Biochemist: The site on this DsrE family protein mixes arginines and lysines with acidic groups and small nonpolar patches. How does a binder satisfy those charges while also packing against the surface? Our starting point is a 66-residue minibinder.

Target: MRRMIIGLFLTMIASSPLAEPLKVVYHLNEVEKTRILISSIKELLASDPEAQIEVVIHGPAIVRLDKASGLRAQIESLIEQGVIIGACSTSMLNNKLRPGMLIDGITELKQGGVLRIIQLQKQGFWYIKI

Starting binder: QSDDYEDLSDEEYKVYDELAEKYDAIRKEAYGDENGDDIDDSTLIAIEKAFRKDFEASLKELRKAA

Predicted starting complex, target first:
Amino acid sequence: MRRMIIGLFLTMIASSPLAEPLKVVYHLNEVEKTRILISSIKELLASDPEAQIEVVIHGPAIVRLDKASGLRAQIESLIEQGVIIGACSTSMLNNKLRPGMLIDGITELKQGGVLRIIQLQKQGFWYIKI
Amino acid sequence: QSDDYEDLSDEEYKVYDELAEKYDAIRKEAYGDENGDDIDDSTLIAIEKAFRKDFEASLKELRKAA
């Protein structure tokens, strides 16, 4: 009588339900690229609805975060979907975007945009310059 | 952190709100009440720039009227 020892096959079940979501920080400083930024974020959310998305705005693009902007509704829609949008305080000063003009739900980055990007990269965020 | 960044007064935000409403109406008249996906961005930028010029000029006049 042959005893067969059936070796234990460990099926590689990826623990994907516990895997960290994709983490991305978008960096924008050009006024004319704000619509491209919005489209890029929409594409990512369509592919990965659980993605953690932050946006760091500095330079002249900061003026597109005004409540009076024609892009207000599109920006508010991103915020409602959980996108965290940060406005560099120095860029707000340099472009005369006063705090009360800022679209509700945007975070003012008092430490500055560059430092925020570095902090996010240390947390494992992918960096995308638009 | 810098504490030099001055916010606007309540009076100045009232002027801001009035001008923002005016330029919102100009935009809607030029484009109609569209769903927003096809708004020409170069025209939006031009309208936003015009709004900002008007606001800064109005702010300057308000501060001179003391």
């Amino acid at each position: 009588m042959r005893r067969m020892i059936i070796g234990l096959f460990l099926t590689m079940i990826a623990s994907s339900p516990l895997a960290e979501p994709l983490k991305v920080v978008y960096h924008l400083n050009e006024v004319e690229k704000t619509r491209i930024l919005i489209s890029s974020i929409k594409e990512l959310l369509a592919s990965d609805p659980e993605a953690q998305i932050e946006v760091v705005i500095h330079g002249p693009a900061i003026v597109r975060l005004d409540k009076a902007s024609g892009l207000r509704a599109q920006i508010e829609s991103l915020i409602e979907q959980g996108v965290i949008i940060g406005a560099c305080s120095t860029s707000m000063l340099n472009n005369k975007l006063r705090p009360g003009m800022l679209i509700d739900g945007i975070t003012e980055l008092k430490q500055g945009g560059v430092l925020r990007i570095i902090q996010l990269q240390k947390q494992g965020f992918w960096y995308i310059k638009i | 952190q810098s504490d030099d960044y001055e916010d606007l007064s309540d009076e100045e935000y009232k002027v801001y709100d009035e001008l923002a409403e005016k330029y919102d109406a100009i935009r809607k008249e030029a484009y109609g009440d569209e769903n927003g996906d096809d708004i020409d961005d170069s025209t939006l930028i031009a309208i936003e720039k015009a709004f900002r010029k008007d606001f800064e000029a109005s702010l300057k006049e308000l501060r001179k009227a003391a």

Structural biologist: We can compare each variant with the template, meaning the best design so far. All structures and outcomes here are computed predictions about the interface, not measurements.

Biochemist: Binder D41, in helix 2, rests against target R35 and forms a salt bridge with R64. Would D to N at position 41 make it bind any differently?

Structural biologist: Yes, far more weakly, by prediction. The variant cannot be placed reliably, so its contacts are unknown. Asparagine is similar in size but neutral, suggesting that the charge matters. We keep aspartate.

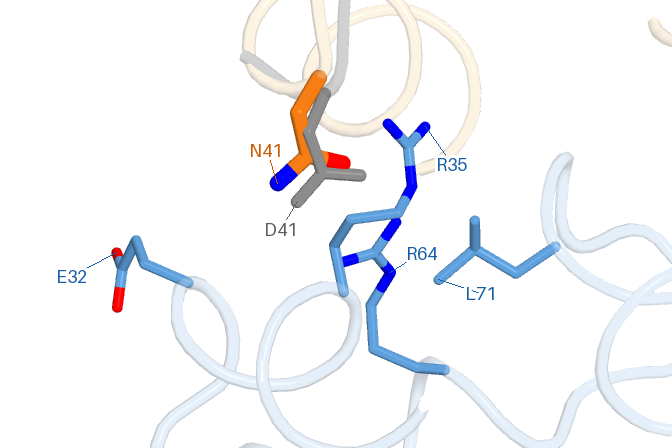
D to N at position 41, overlaid on the template's pose, with the old side chain gray, the new one orange, and target E32, R35, R64 and L71 blue. Only one of the repeated predictions is pictured each time, with dashes for its possible hydrogen bonds; the text goes by what most predictions agree on, which may be fewer bonds.

Biochemist: Binder Q1, in the opening loop, has no stable contact. Is binding preserved, improved or reduced after Q to E at position 1?

Structural biologist: Preserved, in the model. Glutamate only grazes target L93, probably too little to matter. The template stays.

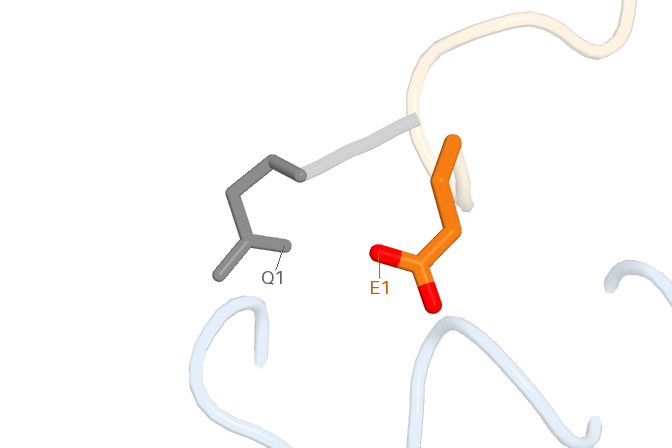
Q to E at position 1, with the old binder overlaid on the new pose and no target residue close enough to draw.

Biochemist: In helix 2, binder E48 lies against target R64 and S69, pairs with R64's charge, and hydrogen-bonds to S69 and the G70 backbone. What does E to A at position 48 do to the complex's strength?

Structural biologist: It is predicted to weaken it greatly. Alanine just brushes target A68 and seems too short to reach the former partners. Glutamate stays.

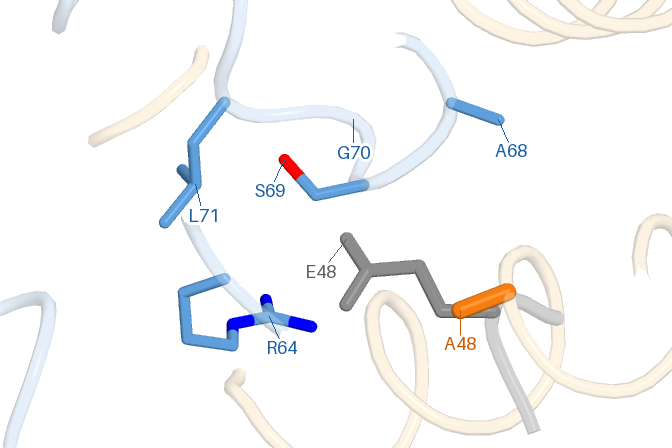
E to A at position 48, with target R64, A68, S69, G70 and L71.

Biochemist: Binder Y5, in the opening loop, contacts target L93, R98 and P99. Does Y to H at position 5 make a weaker or stronger partner?

Structural biologist: Stronger, the prediction says, and this becomes the template. Histidine sits against target S89, M92, L93 and P99, hydrogen-bonding to E108 and the S89 backbone. A smaller ring with two nitrogens may suit this partly polar patch.

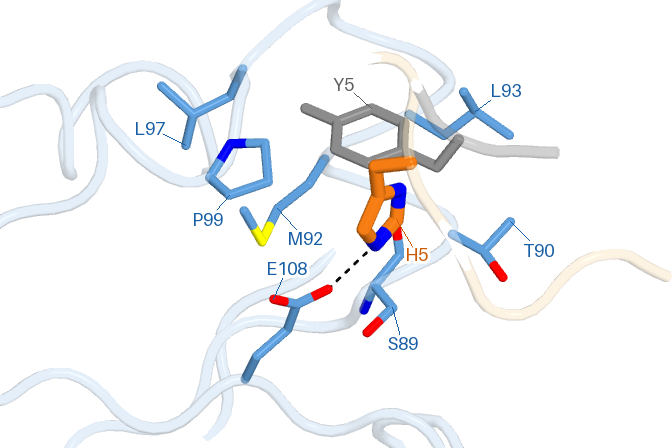
Y to H at position 5, with target S89, M92, L93, P99 and E108.

Biochemist: Binder E56, in helix 2, forms a salt bridge with target R98. Would E to A at position 56 change binding relative to the new template?

Structural biologist: Yes, predicted binding is much weaker, so we discard it. Alanine makes no lasting contact, the binder shifts, and its H5 loses target P99 and E108. The charge pair may help hold the binder in position.

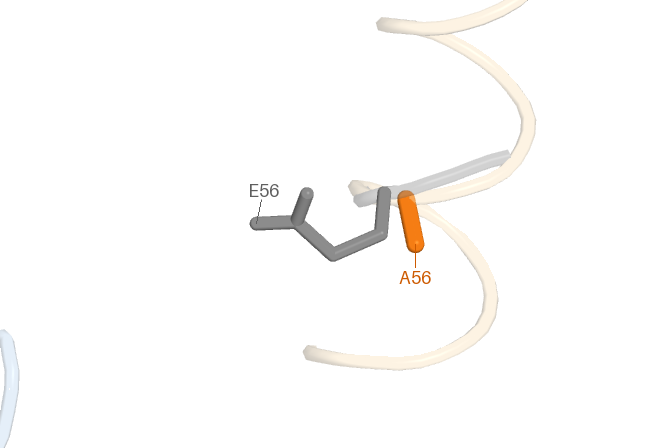
E to A at position 56, with the old binder overlaid on the new pose and no target residue close enough to draw.

Biochemist: Binder L44, also in helix 2, leans on target G70 and L71. How does binding fare after L to S at position 44?

Structural biologist: It is expected to hold, leaving the template unchanged. Serine skims target R64 and G70, while binder R27 meets G70 and binder D41 pairs with target R35. Those gains may offset the lost packing.

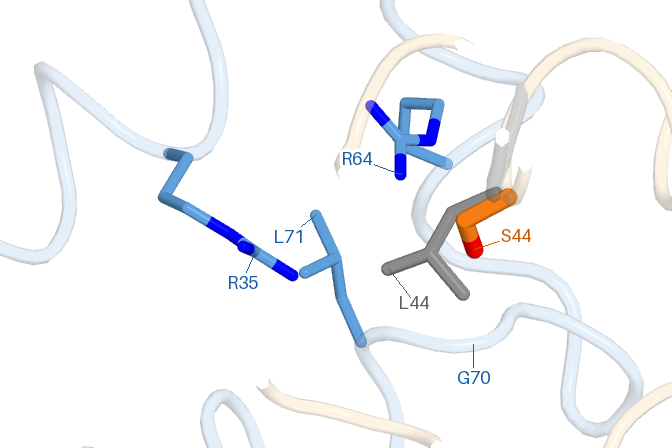
L to S at position 44, with target R35, R64, G70 and L71.

Biochemist: Binder K53, on the same helix, has no persistent target contact. What does K to Q at position 53 do to the complex?

Structural biologist: Nothing notable is predicted. Glutamine finds no partner either, so this position probably lies outside the interface. We keep the template.

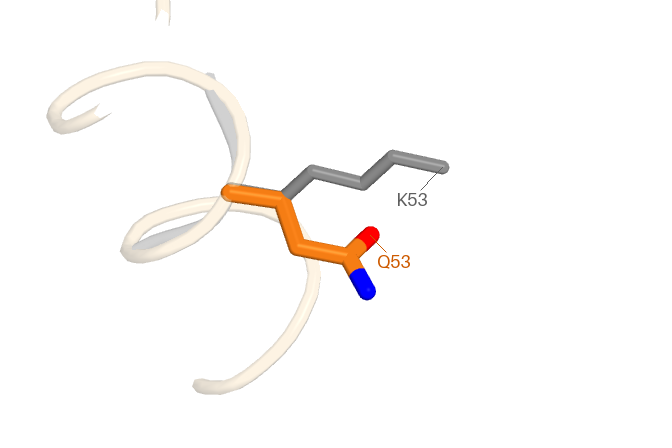
K to Q at position 53, with no target residue close enough to draw.

Biochemist: Back to binder E48, which engages target R64, S69 and G70. Is the variant with E to G at position 48 a weaker or stronger partner?

Structural biologist: Far weaker, as modelled, and we drop it. Glycine scarcely reaches target A68, and binder E56 loses its bridge to target R98. Removing the side chain probably leaves a gap, and glycine may also loosen the helix.

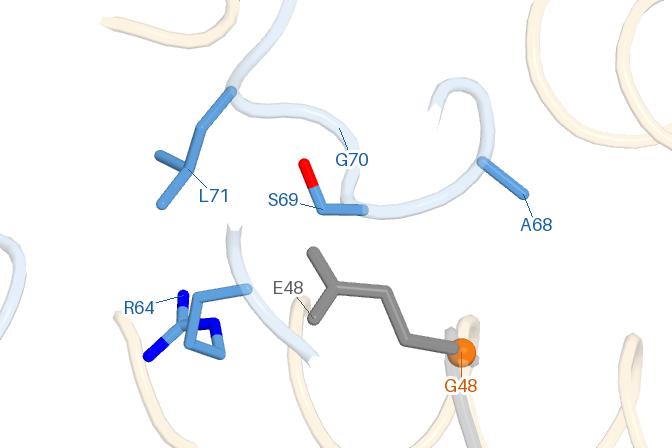
E to G at position 48, with target R64, A68, S69, G70 and L71.

Biochemist: Binder E6, in the opening loop, only brushes target R98 and P99. Would E to N at position 6 alter binding?

Structural biologist: No, computed binding is essentially the same, so the template stands. Asparagine lightly touches target L93 and R98, and neither side chain seems to contribute much.

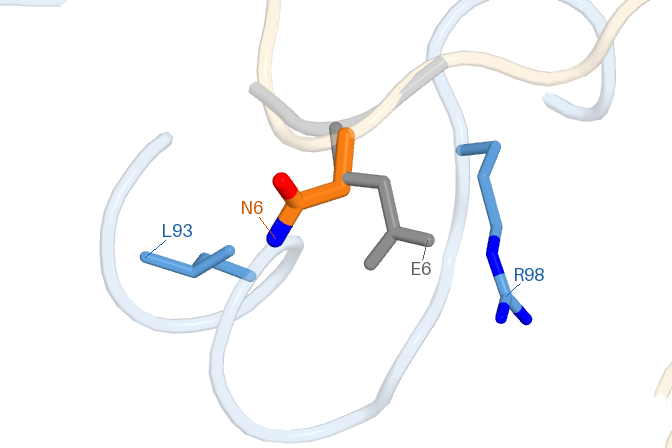
E to N at position 6, with target L93 and R98.

Biochemist: Between the helices, binder G36 hydrogen-bonds through its backbone to target R35. Is binding preserved, improved or reduced following G to I at position 36?

Structural biologist: Preserved, by prediction. Isoleucine settles against target G70, but binder N35 and L44 lose target A73 and L71, respectively. It looks like an even trade, and we retain glycine.

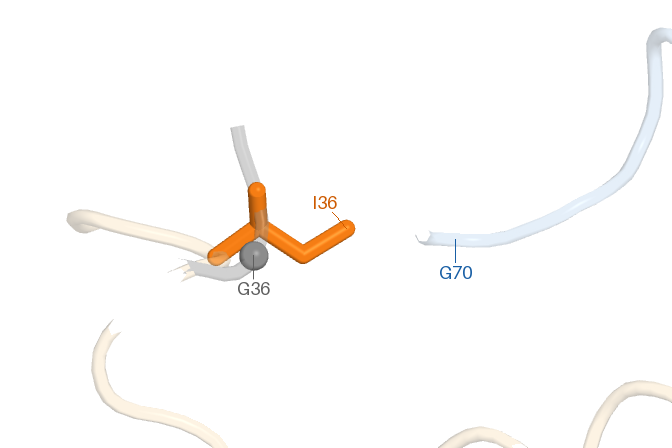
G to I at position 36, with target G70.

Biochemist: Binder E56 still pairs with target R98. What does E to R at position 56 do to the complex's strength?

Structural biologist: It weakens it sharply in the model. Arginine finds no stable partner and is plausibly repelled by target R98. Since alanine also fares badly, losing the acid is the likely common cause. Glutamate remains.

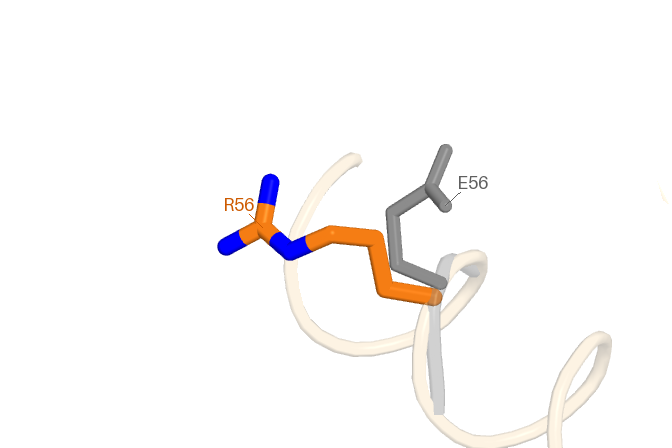
E to R at position 56, with the old binder overlaid on the new pose and no target residue close enough to draw.

Biochemist: Binder E48 offers packing, a salt bridge and hydrogen bonds around target R64, S69 and G70. Does E to M at position 48 give a weaker or stronger partner?

Structural biologist: Apparently neither, in the prediction, so the template holds. Methionine lies along target V63, R64 and S69 without those polar bonds, and binder D41 gains a bridge to target R35. Taken with alanine and glycine, this suggests that reach and packing matter more here than charge.

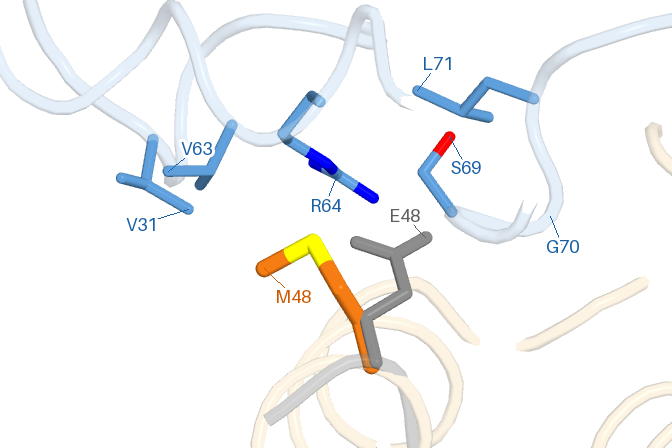
E to M at position 48, with target V63, R64, S69 and G70.

Biochemist: In helix 1, binder Y16 rests on target D66 and M101, hydrogen-bonding to D66 and the A68 backbone. Would Y to F at position 16 make it bind differently?

Structural biologist: Yes, it is predicted to bind more weakly, and we set it aside. Phenylalanine contacts target D66, K67 and M101, but both hydrogen bonds go with the hydroxyl. A nonpolar ring probably makes a poor neighbour for that carboxylate.

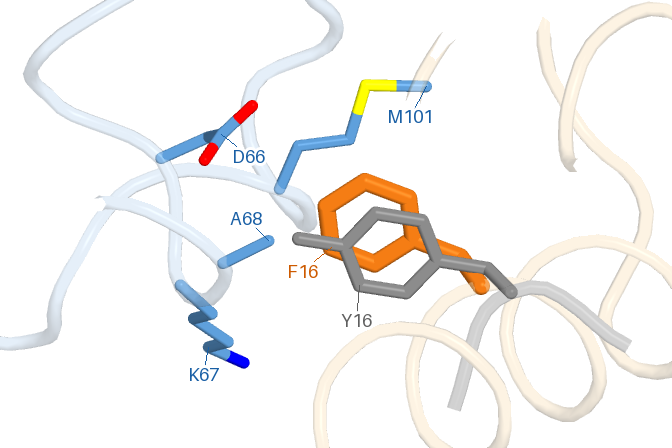
Y to F at position 16, with target D66, K67, A68 and M101.

Biochemist: Binder D7, in the opening loop, touches target P99. Is binding preserved, improved or reduced after D to G at position 7?

Structural biologist: Preserved, as computed, with no change of template. Glycine has no consistent contact, and binder H5 loses target P99 and E108. Those interactions seem dispensable, so the E108 bond is a doubtful explanation for histidine's earlier gain.

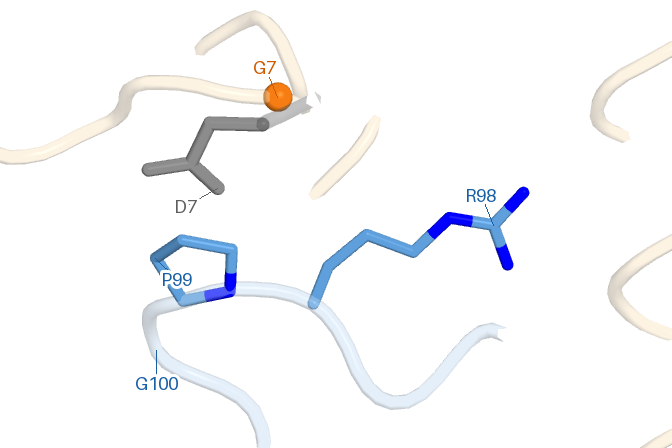
D to G at position 7, with target R98, P99 and G100.

Biochemist: Consider binder Y16 again, beside target D66, A68 and M101. Is the variant with Y to H at position 16 a weaker or stronger partner?

Structural biologist: Stronger, it appears from the model, and it becomes the template. Histidine keeps the hydrogen bond to target D66 and the packing against D66 and M101, though not the A68 bond. Binder L8 and Y13 now reach target M101, and binder D7 pairs with target R98. A smaller ring that still satisfies D66 may let its neighbours settle closer.

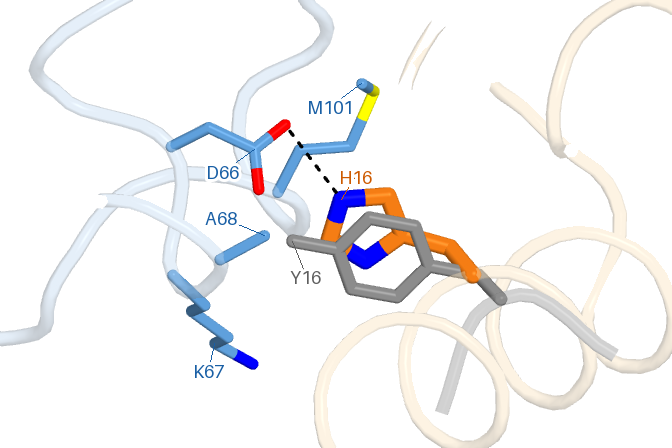
Y to H at position 16, with target D66, K67, A68 and M101.

Biochemist: Binder F55, in helix 2, sits against target M101. What does F to M at position 55 do to the complex's strength?

Structural biologist: Nothing notable, by prediction, so phenylalanine stays. Methionine still meets target M101, although binder Y13 loses that contact and binder D7 loses its bridge. Either hydrophobic side chain seems adequate.

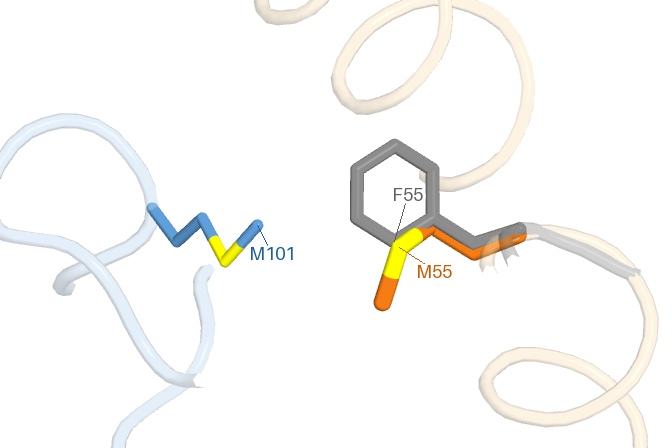
F to M at position 55, with target M101.

Biochemist: Which design comes out best overall?

Structural biologist: The one carrying Y to H at position 5 and Y to H at position 16. It is predicted to bind better than the start, with a confidently modelled interface.

Final binder: QSDDHEDLSDEEYKVHDELAEKYDAIRKEAYGDENGDDIDDSTLIAIEKAFRKDFEASLKELRKAA

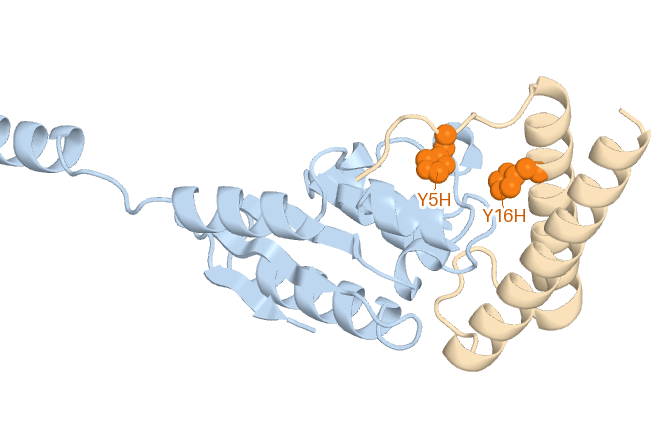
The whole final complex, with the target pale blue, the binder pale orange, and the mutated side chains H5 and H16 as orange spheres.

Biochemist: So what does this target want from a binder?

Structural biologist: The predictions favor acids at binder positions 41 and 56. The first faces target R64, and the second pairs with R98 or, in the final model, K96. Position 48 needs a long side chain against target R64 and S69, with glutamate and methionine both serving.

At binder position 16 they favor a ring that hydrogen-bonds to target D66, histidine above tyrosine. Histidine is also preferred at position 5, although its contacts vary too much to say why. Phenylalanine or methionine at 55 can cover target M101, and binder positions 1, 6, 7, 36, 44 and 53 tolerate the mutations tried.

To preserve predicted binding, avoid neutralizing position 41, removing or reversing the charge at 56, shrinking 48 to alanine or glycine, or leaving 16 without a hydrogen-bond donor.